Target, a thioredoxin from an Oscillospiraceae bacterium: MTELTQKNYHAEVENSGIPVLIEFSANPTLPAELTEKYQDQCKFCRVDVSKQALFAKKFELVHLPTSILLHDGKIVQRISGKRSDAQWKKILNLD

Starting design, an antibody Fv: VH: QVQLVQSGAEVKKPGASVKVSCKASGYTFTDYFMHWVRQAPGQRLEWMGWIFPFLGVTRYSQKFQDRVTITRDTSTTTAYMELSSLRSEDTAVYYCALSFFSPDNELKSIWGQGTMVTVSS VL: DIVMTQSPDSLAVSLGERATINCKSSQSLQQLNTDESLLAWYQQKPGQPPNLLIYWGSTRASGVPDRFSGSGSGTDFTLTISSLQAEDVAVYYCHQTYITPLTFGGGTKVEIK

The site comprised target loops (V49, S50, E60 to P65 and G81 to R83), a strand (Q77 to S80) and helical residues (A53, L54, K57, K90 and I91). Binder residues are labelled heavy or light and numbered sequentially along each chain. All structures and binding outcomes were computed, and none came from an assay.

## Candidate 1

The interaction made by the heavy F33N variant was predicted to be far weaker than that of the starting design. In CDR-H1, F33 had rested against target A56 and L61 to L64. With asparagine, no reliable complex was obtained, suggesting that a small polar group suited this largely hydrophobic patch poorly.

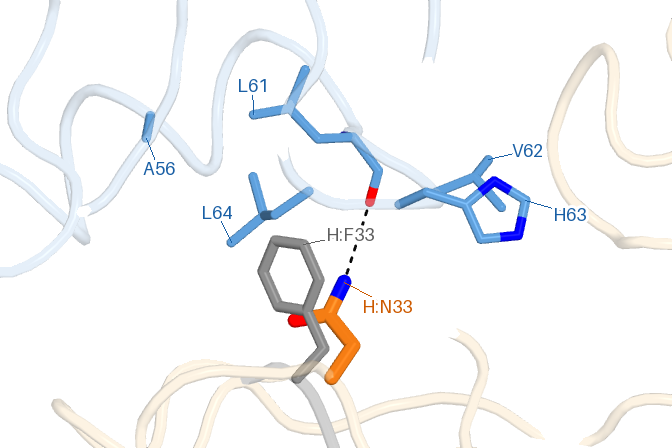
Heavy F33N beside target A56 and L61 to L64, with the old side chain gray, the new one orange and target residues blue. Only one of the repeated predictions is pictured each time, with dashes for its possible hydrogen bonds; the text follows the consensus of the predictions, so the two can differ.

## Candidate 2

Following heavy W50Y/R59Y with light Q31R, predicted binding was greatly reduced. In CDR-H2, W50 had hydrogen-bonded to the target L61 backbone and R59 had formed a salt bridge with target E60, while Q31 in CDR-L1 had bonded to the target S80 backbone. The variant could not be placed with confidence, and no single substitution could be blamed.

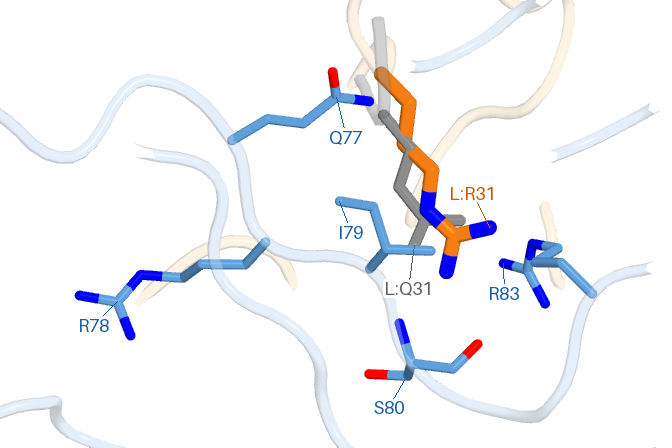
Light Q31R near target Q77 to S80 and R83.

## Candidate 3

For heavy Y32D, the computed binding outlook was positive. The CDR-H1 tyrosine had made no persistent target contact, whereas aspartate lay against target H63 and L64 and hydrogen-bonded to the L64 backbone. A short acceptor may have fitted this loop better than a bulky ring, although contacts elsewhere also shifted. Y32D was carried forward.

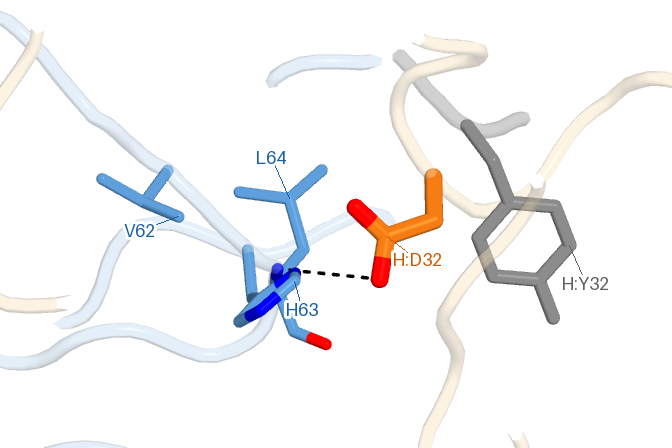
Heavy Y32D beside target V62, H63 and L64.

## Candidate 4

In the variant combining heavy D32A/L55D with light N33D, predicted recognition of the target was poorer than in the best design so far. Heavy A32 lost the contacts with target H63 and L64. In CDR-H2, L55 had lain along target S50, K51 and A53, but aspartate only grazed A53. In CDR-L1, D33 gave up the hydrogen bond to the target I91 backbone, plausibly because aspartate lacks the amide donor. Any of these losses could have contributed.

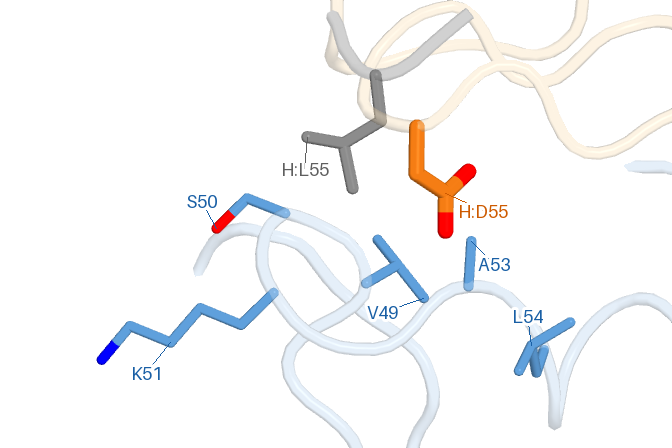
Heavy L55D near target V49, S50, K51, A53 and L54.

## Candidate 5

The binder bearing heavy D31W was predicted to engage the target about as tightly as the best design so far. The CDR-H1 aspartate had only brushed the target, while tryptophan settled against target A26 and S50. Neighbouring heavy D32 lost its hold on target L64, perhaps cancelling the gain. The substitution was not kept.

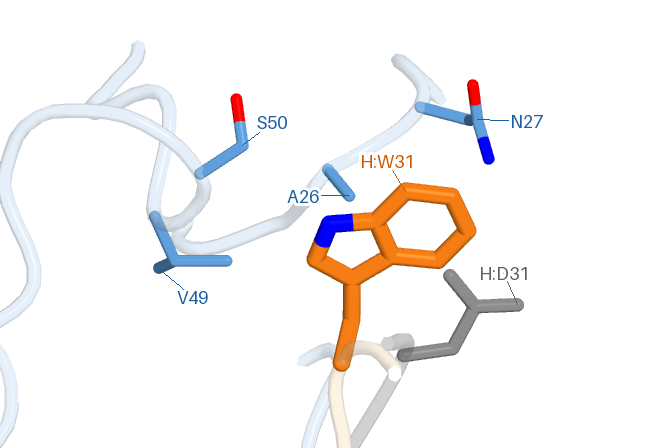
Heavy D31W near target A26, N27, V49 and S50.

## Candidate 6

With light T100N, affinity was expected to fall sharply. In CDR-L3, T100 had made a backbone-to-backbone hydrogen bond with target E60. Asparagine still touched E60 but bonded to the target L61 backbone instead, and heavy W50 and R59 lost contacts with target K57 and E60. Threonine's branched side chain may have helped hold the loop in register.

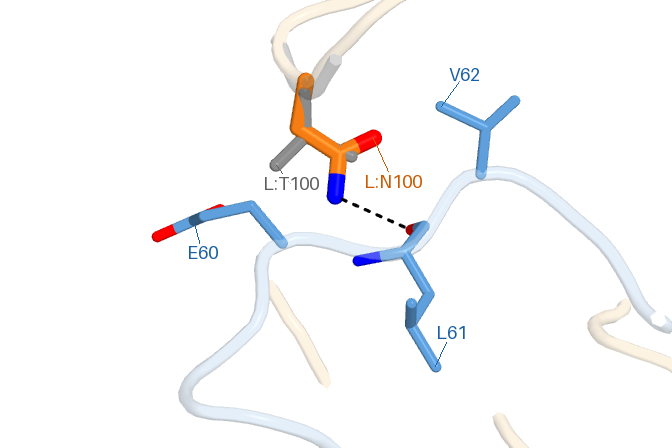
Light T100N beside target E60, L61 and V62.

## Candidate 7

The interaction made by the heavy F54K variant gained predicted strength over the best design so far. Both side chains at this CDR-H2 position touched target S50, so the direct contact did not explain the gain. Lysine may have suited the polar edge better, and elsewhere heavy D31 reached target A26 and heavy F101 regained target P65. F54K was retained alongside Y32D.

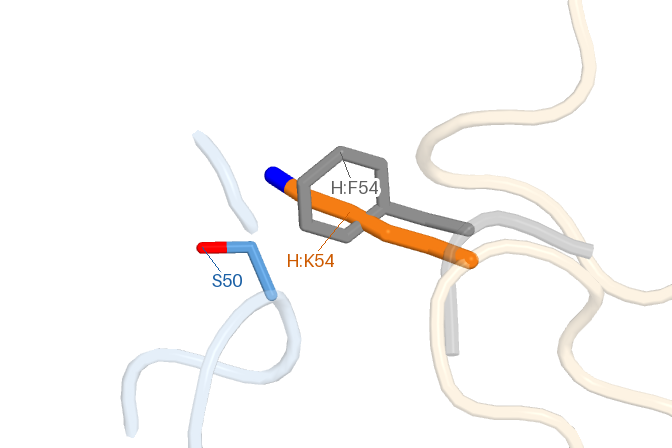
Heavy F54K beside target S50.

## Candidate 8

Following heavy L55S/V57I with light I99V, predicted binding was essentially unaltered. Heavy S55 withdrew from target K51 and scarcely reached A53. The conservative changes preserved their contacts, heavy I57 with the target helix at A53, L54 and K57, and light V99 in CDR-L3 with target E60 and R78. The set was not adopted.

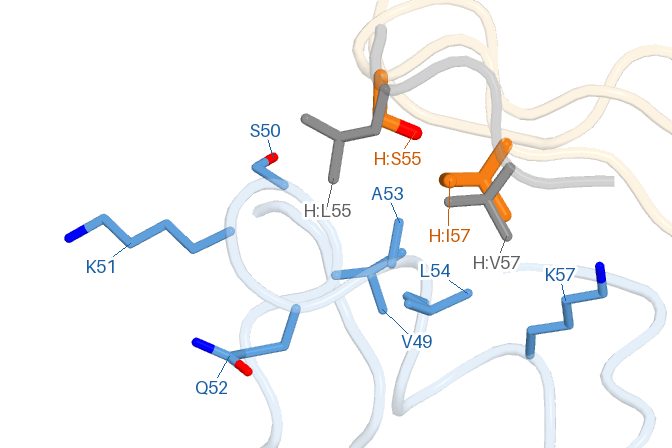
Heavy V57I and L55S near target V49 to L54 and K57.

## Candidate 9

For light L32Y, the computed binding outlook was negative. Leucine and tyrosine at this CDR-L1 position both lay against target Q77, and heavy R59 lost its packing against target K57. The larger ring found no new partner, but the contacts gave no clear reason for the decline.

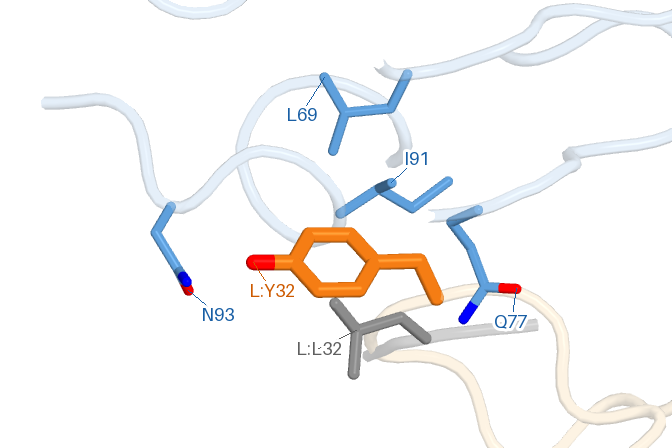
Light L32Y near target L69, Q77, I91 and N93.

## Candidate 10

In the variant combining heavy L55K/N105D with light N33S, modelled recognition was poorer. Heavy K55 exchanged contact with target K51 for S50. In CDR-H3, N105 had hydrogen-bonded to the target K82 backbone, whereas aspartate hardly reached that lysine despite its opposite charge. Light S33 kept the bond to the target I91 backbone but lost that to K90. Removing amide donors may have been costly, though the substitutions were not separated.

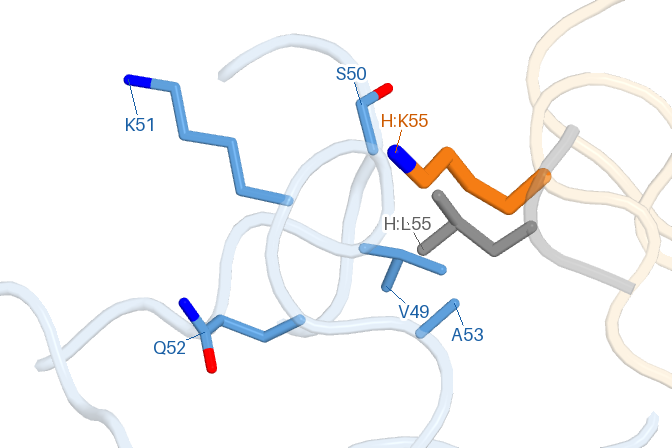
Heavy L55K near target V49 to A53.

## Candidate 11

The binder bearing light T100R was predicted to engage the target far less tightly than the best design so far. Arginine formed a salt bridge with target E60, but the backbone hydrogen bond to that residue disappeared. Heavy T58 also lost its bond to target K57, and heavy R59 came close to that like-charged lysine. As with T100N, the backbone pairing appeared to matter more than the contact replacing it.

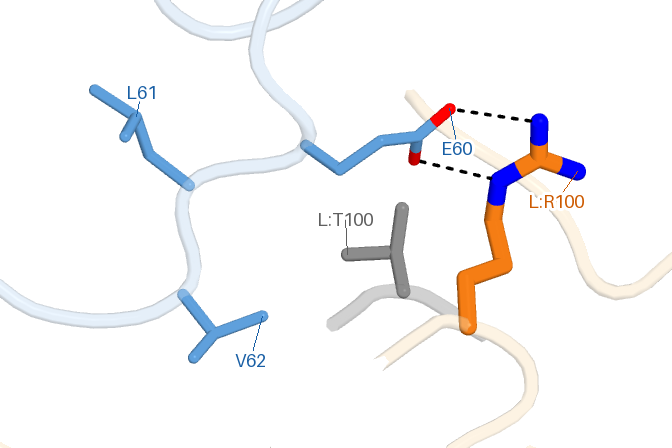
Light T100R beside target E60, L61 and V62.

## Candidate 12

With heavy F33L, affinity was expected to hold roughly steady. Leucine kept target L61, V62 and L64 while releasing A56 and H63. Set against F33N, this suggested that the patch needed hydrophobic bulk more than an aromatic ring. Phenylalanine stayed in place.

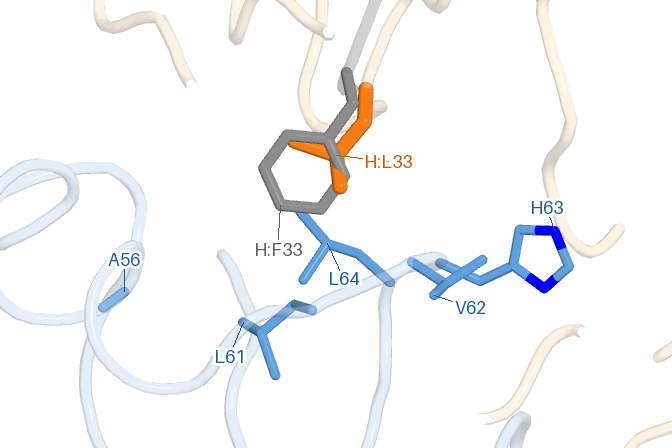
Heavy F33L beside target A56 and L61 to L64.

## Candidate 13

The interaction made by the light L38I variant lost predicted strength against the best design so far. Both isomers at this CDR-L1 position touched target S80, and heavy H35 and light T97 even gained packing on target V62. The contacts therefore left the loss unexplained, although branching nearer the backbone might have strained the loop.

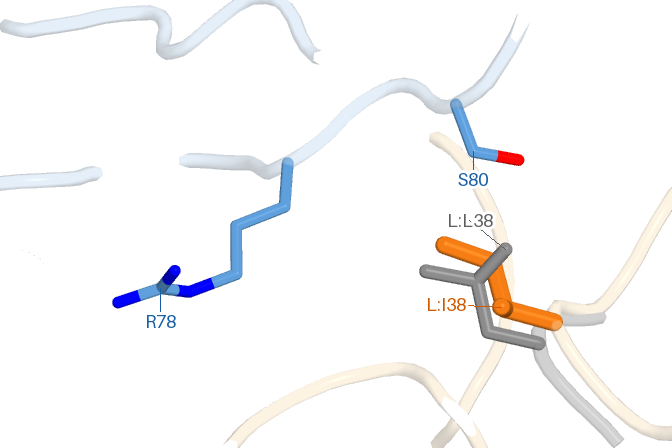
Light L38I near target R78 and S80.

## Candidate 14

Following heavy F52L/L55S with light I99V, predicted binding was enhanced. In CDR-H2, F52 had covered target V49, S50 and A53, whereas L52 only skimmed V49 and A53, and S55 again left target K51. Light V99 kept target R78 but released E60. Elsewhere, heavy S99 gained a hydrogen bond to target H63 and light L38 met target R78, so smaller side chains may have let the binder settle differently. L55S and I99V had been neutral alongside V57I, which hinted at a role for F52L without isolating it. All three substitutions were carried forward.

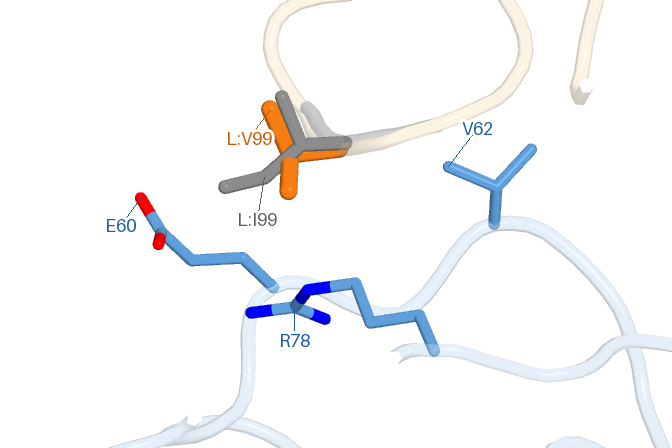
Light I99V near target E60, V62 and R78.

## Candidate 15

For heavy F33S/F100L/N105D, the computed binding outlook was strongly negative. F33 had covered target L61 to L64, F100 in CDR-H3 had only brushed target L64, and N105 had bonded to the target K82 backbone. No dependable binding geometry emerged. The result resembled that of F33N, making the polar residue at heavy position 33 a plausible but unproven cause.

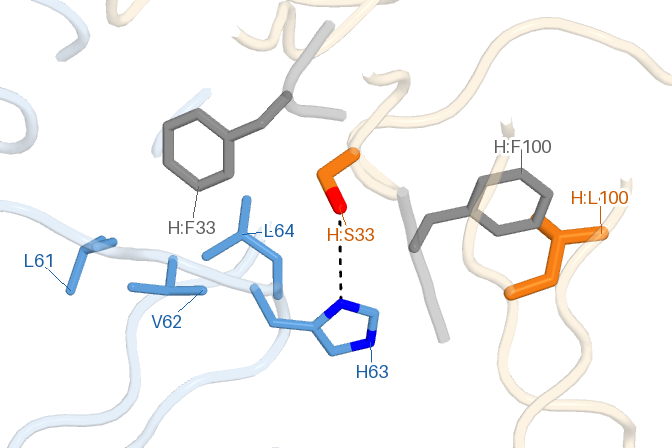
Heavy F33S and F100L near target L61 to L64.

## Candidate 16

In the variant combining heavy T58E/S99G with light T97Y, predicted recognition remained about level with the best design so far. Heavy E58 preserved the hydrogen bond to target K57, which used the binder's backbone. Heavy G99 lost the bond to target H63, while light Y97 in CDR-L3 extended its packing from H63 to V62. These changes may have offset one another, and none was kept.

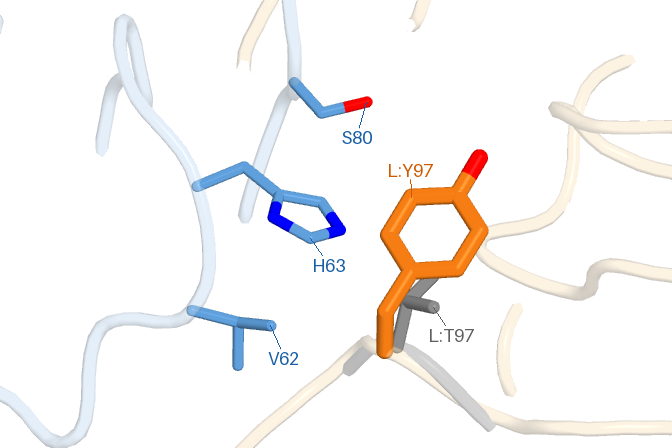
Light T97Y near target V62, H63 and S80.

## Final design and target preferences

The best design overall was candidate 14, carrying heavy Y32D/F52L/F54K/L55S and light I99V. It was predicted to bind far better than the starting design, with a confidently modelled interface.

Final design: VH: QVQLVQSGAEVKKPGASVKVSCKASGYTFTDDFMHWVRQAPGQRLEWMGWILPKSGVTRYSQKFQDRVTITRDTSTTTAYMELSSLRSEDTAVYYCALSFFSPDNELKSIWGQGTMVTVSS VL: DIVMTQSPDSLAVSLGERATINCKSSQSLQQLNTDESLLAWYQQKPGQPPNLLIYWGSTRASGVPDRFSGSGSGTDFTLTISSLQAEDVAVYYCHQTYVTPLTFGGGTKVEIK

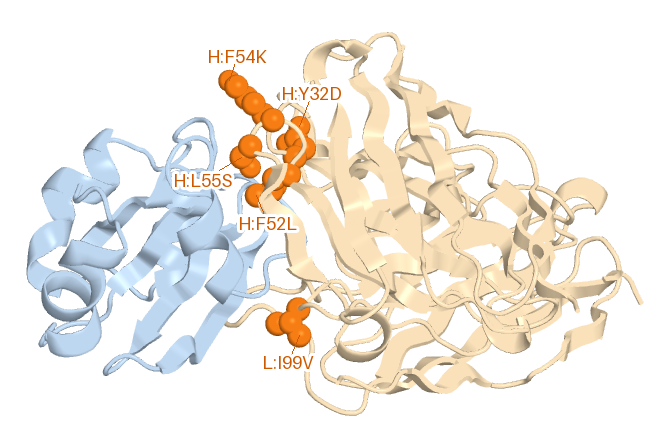
The whole final complex, with the target pale blue, the binder pale orange and side chains that differ from the start as orange spheres.

The predictions favored an interface centred on the target loop from E60 to L64. Heavy position 33 called for a sizeable hydrophobic side chain, phenylalanine or leucine. Light T100 paired with the target E60 backbone, while heavy H35 and W50 bonded to the target V62 and L61 backbones and heavy R59 supplied the salt bridge to E60. Aspartate was preferred over tyrosine at heavy position 32, although its contacts did not persist in the final model.

On the other flank, heavy F101 covered target H63, P65, S80 and G81, and the amides of heavy N105, light Q31 and light N33 bonded to the target backbone at K82, S80 and I91. These amides appeared worth keeping, though they were changed only in combinations. Leucine was favored at light positions 32 and 38. Near target V49 to A53, aromatic bulk seemed dispensable, with lysine preferred at heavy position 54 and leucine and serine accepted at heavy positions 52 and 55.

The predictions argued against small polar residues at heavy position 33, and against trading the backbone pairing of light T100 for another contact, even a salt bridge.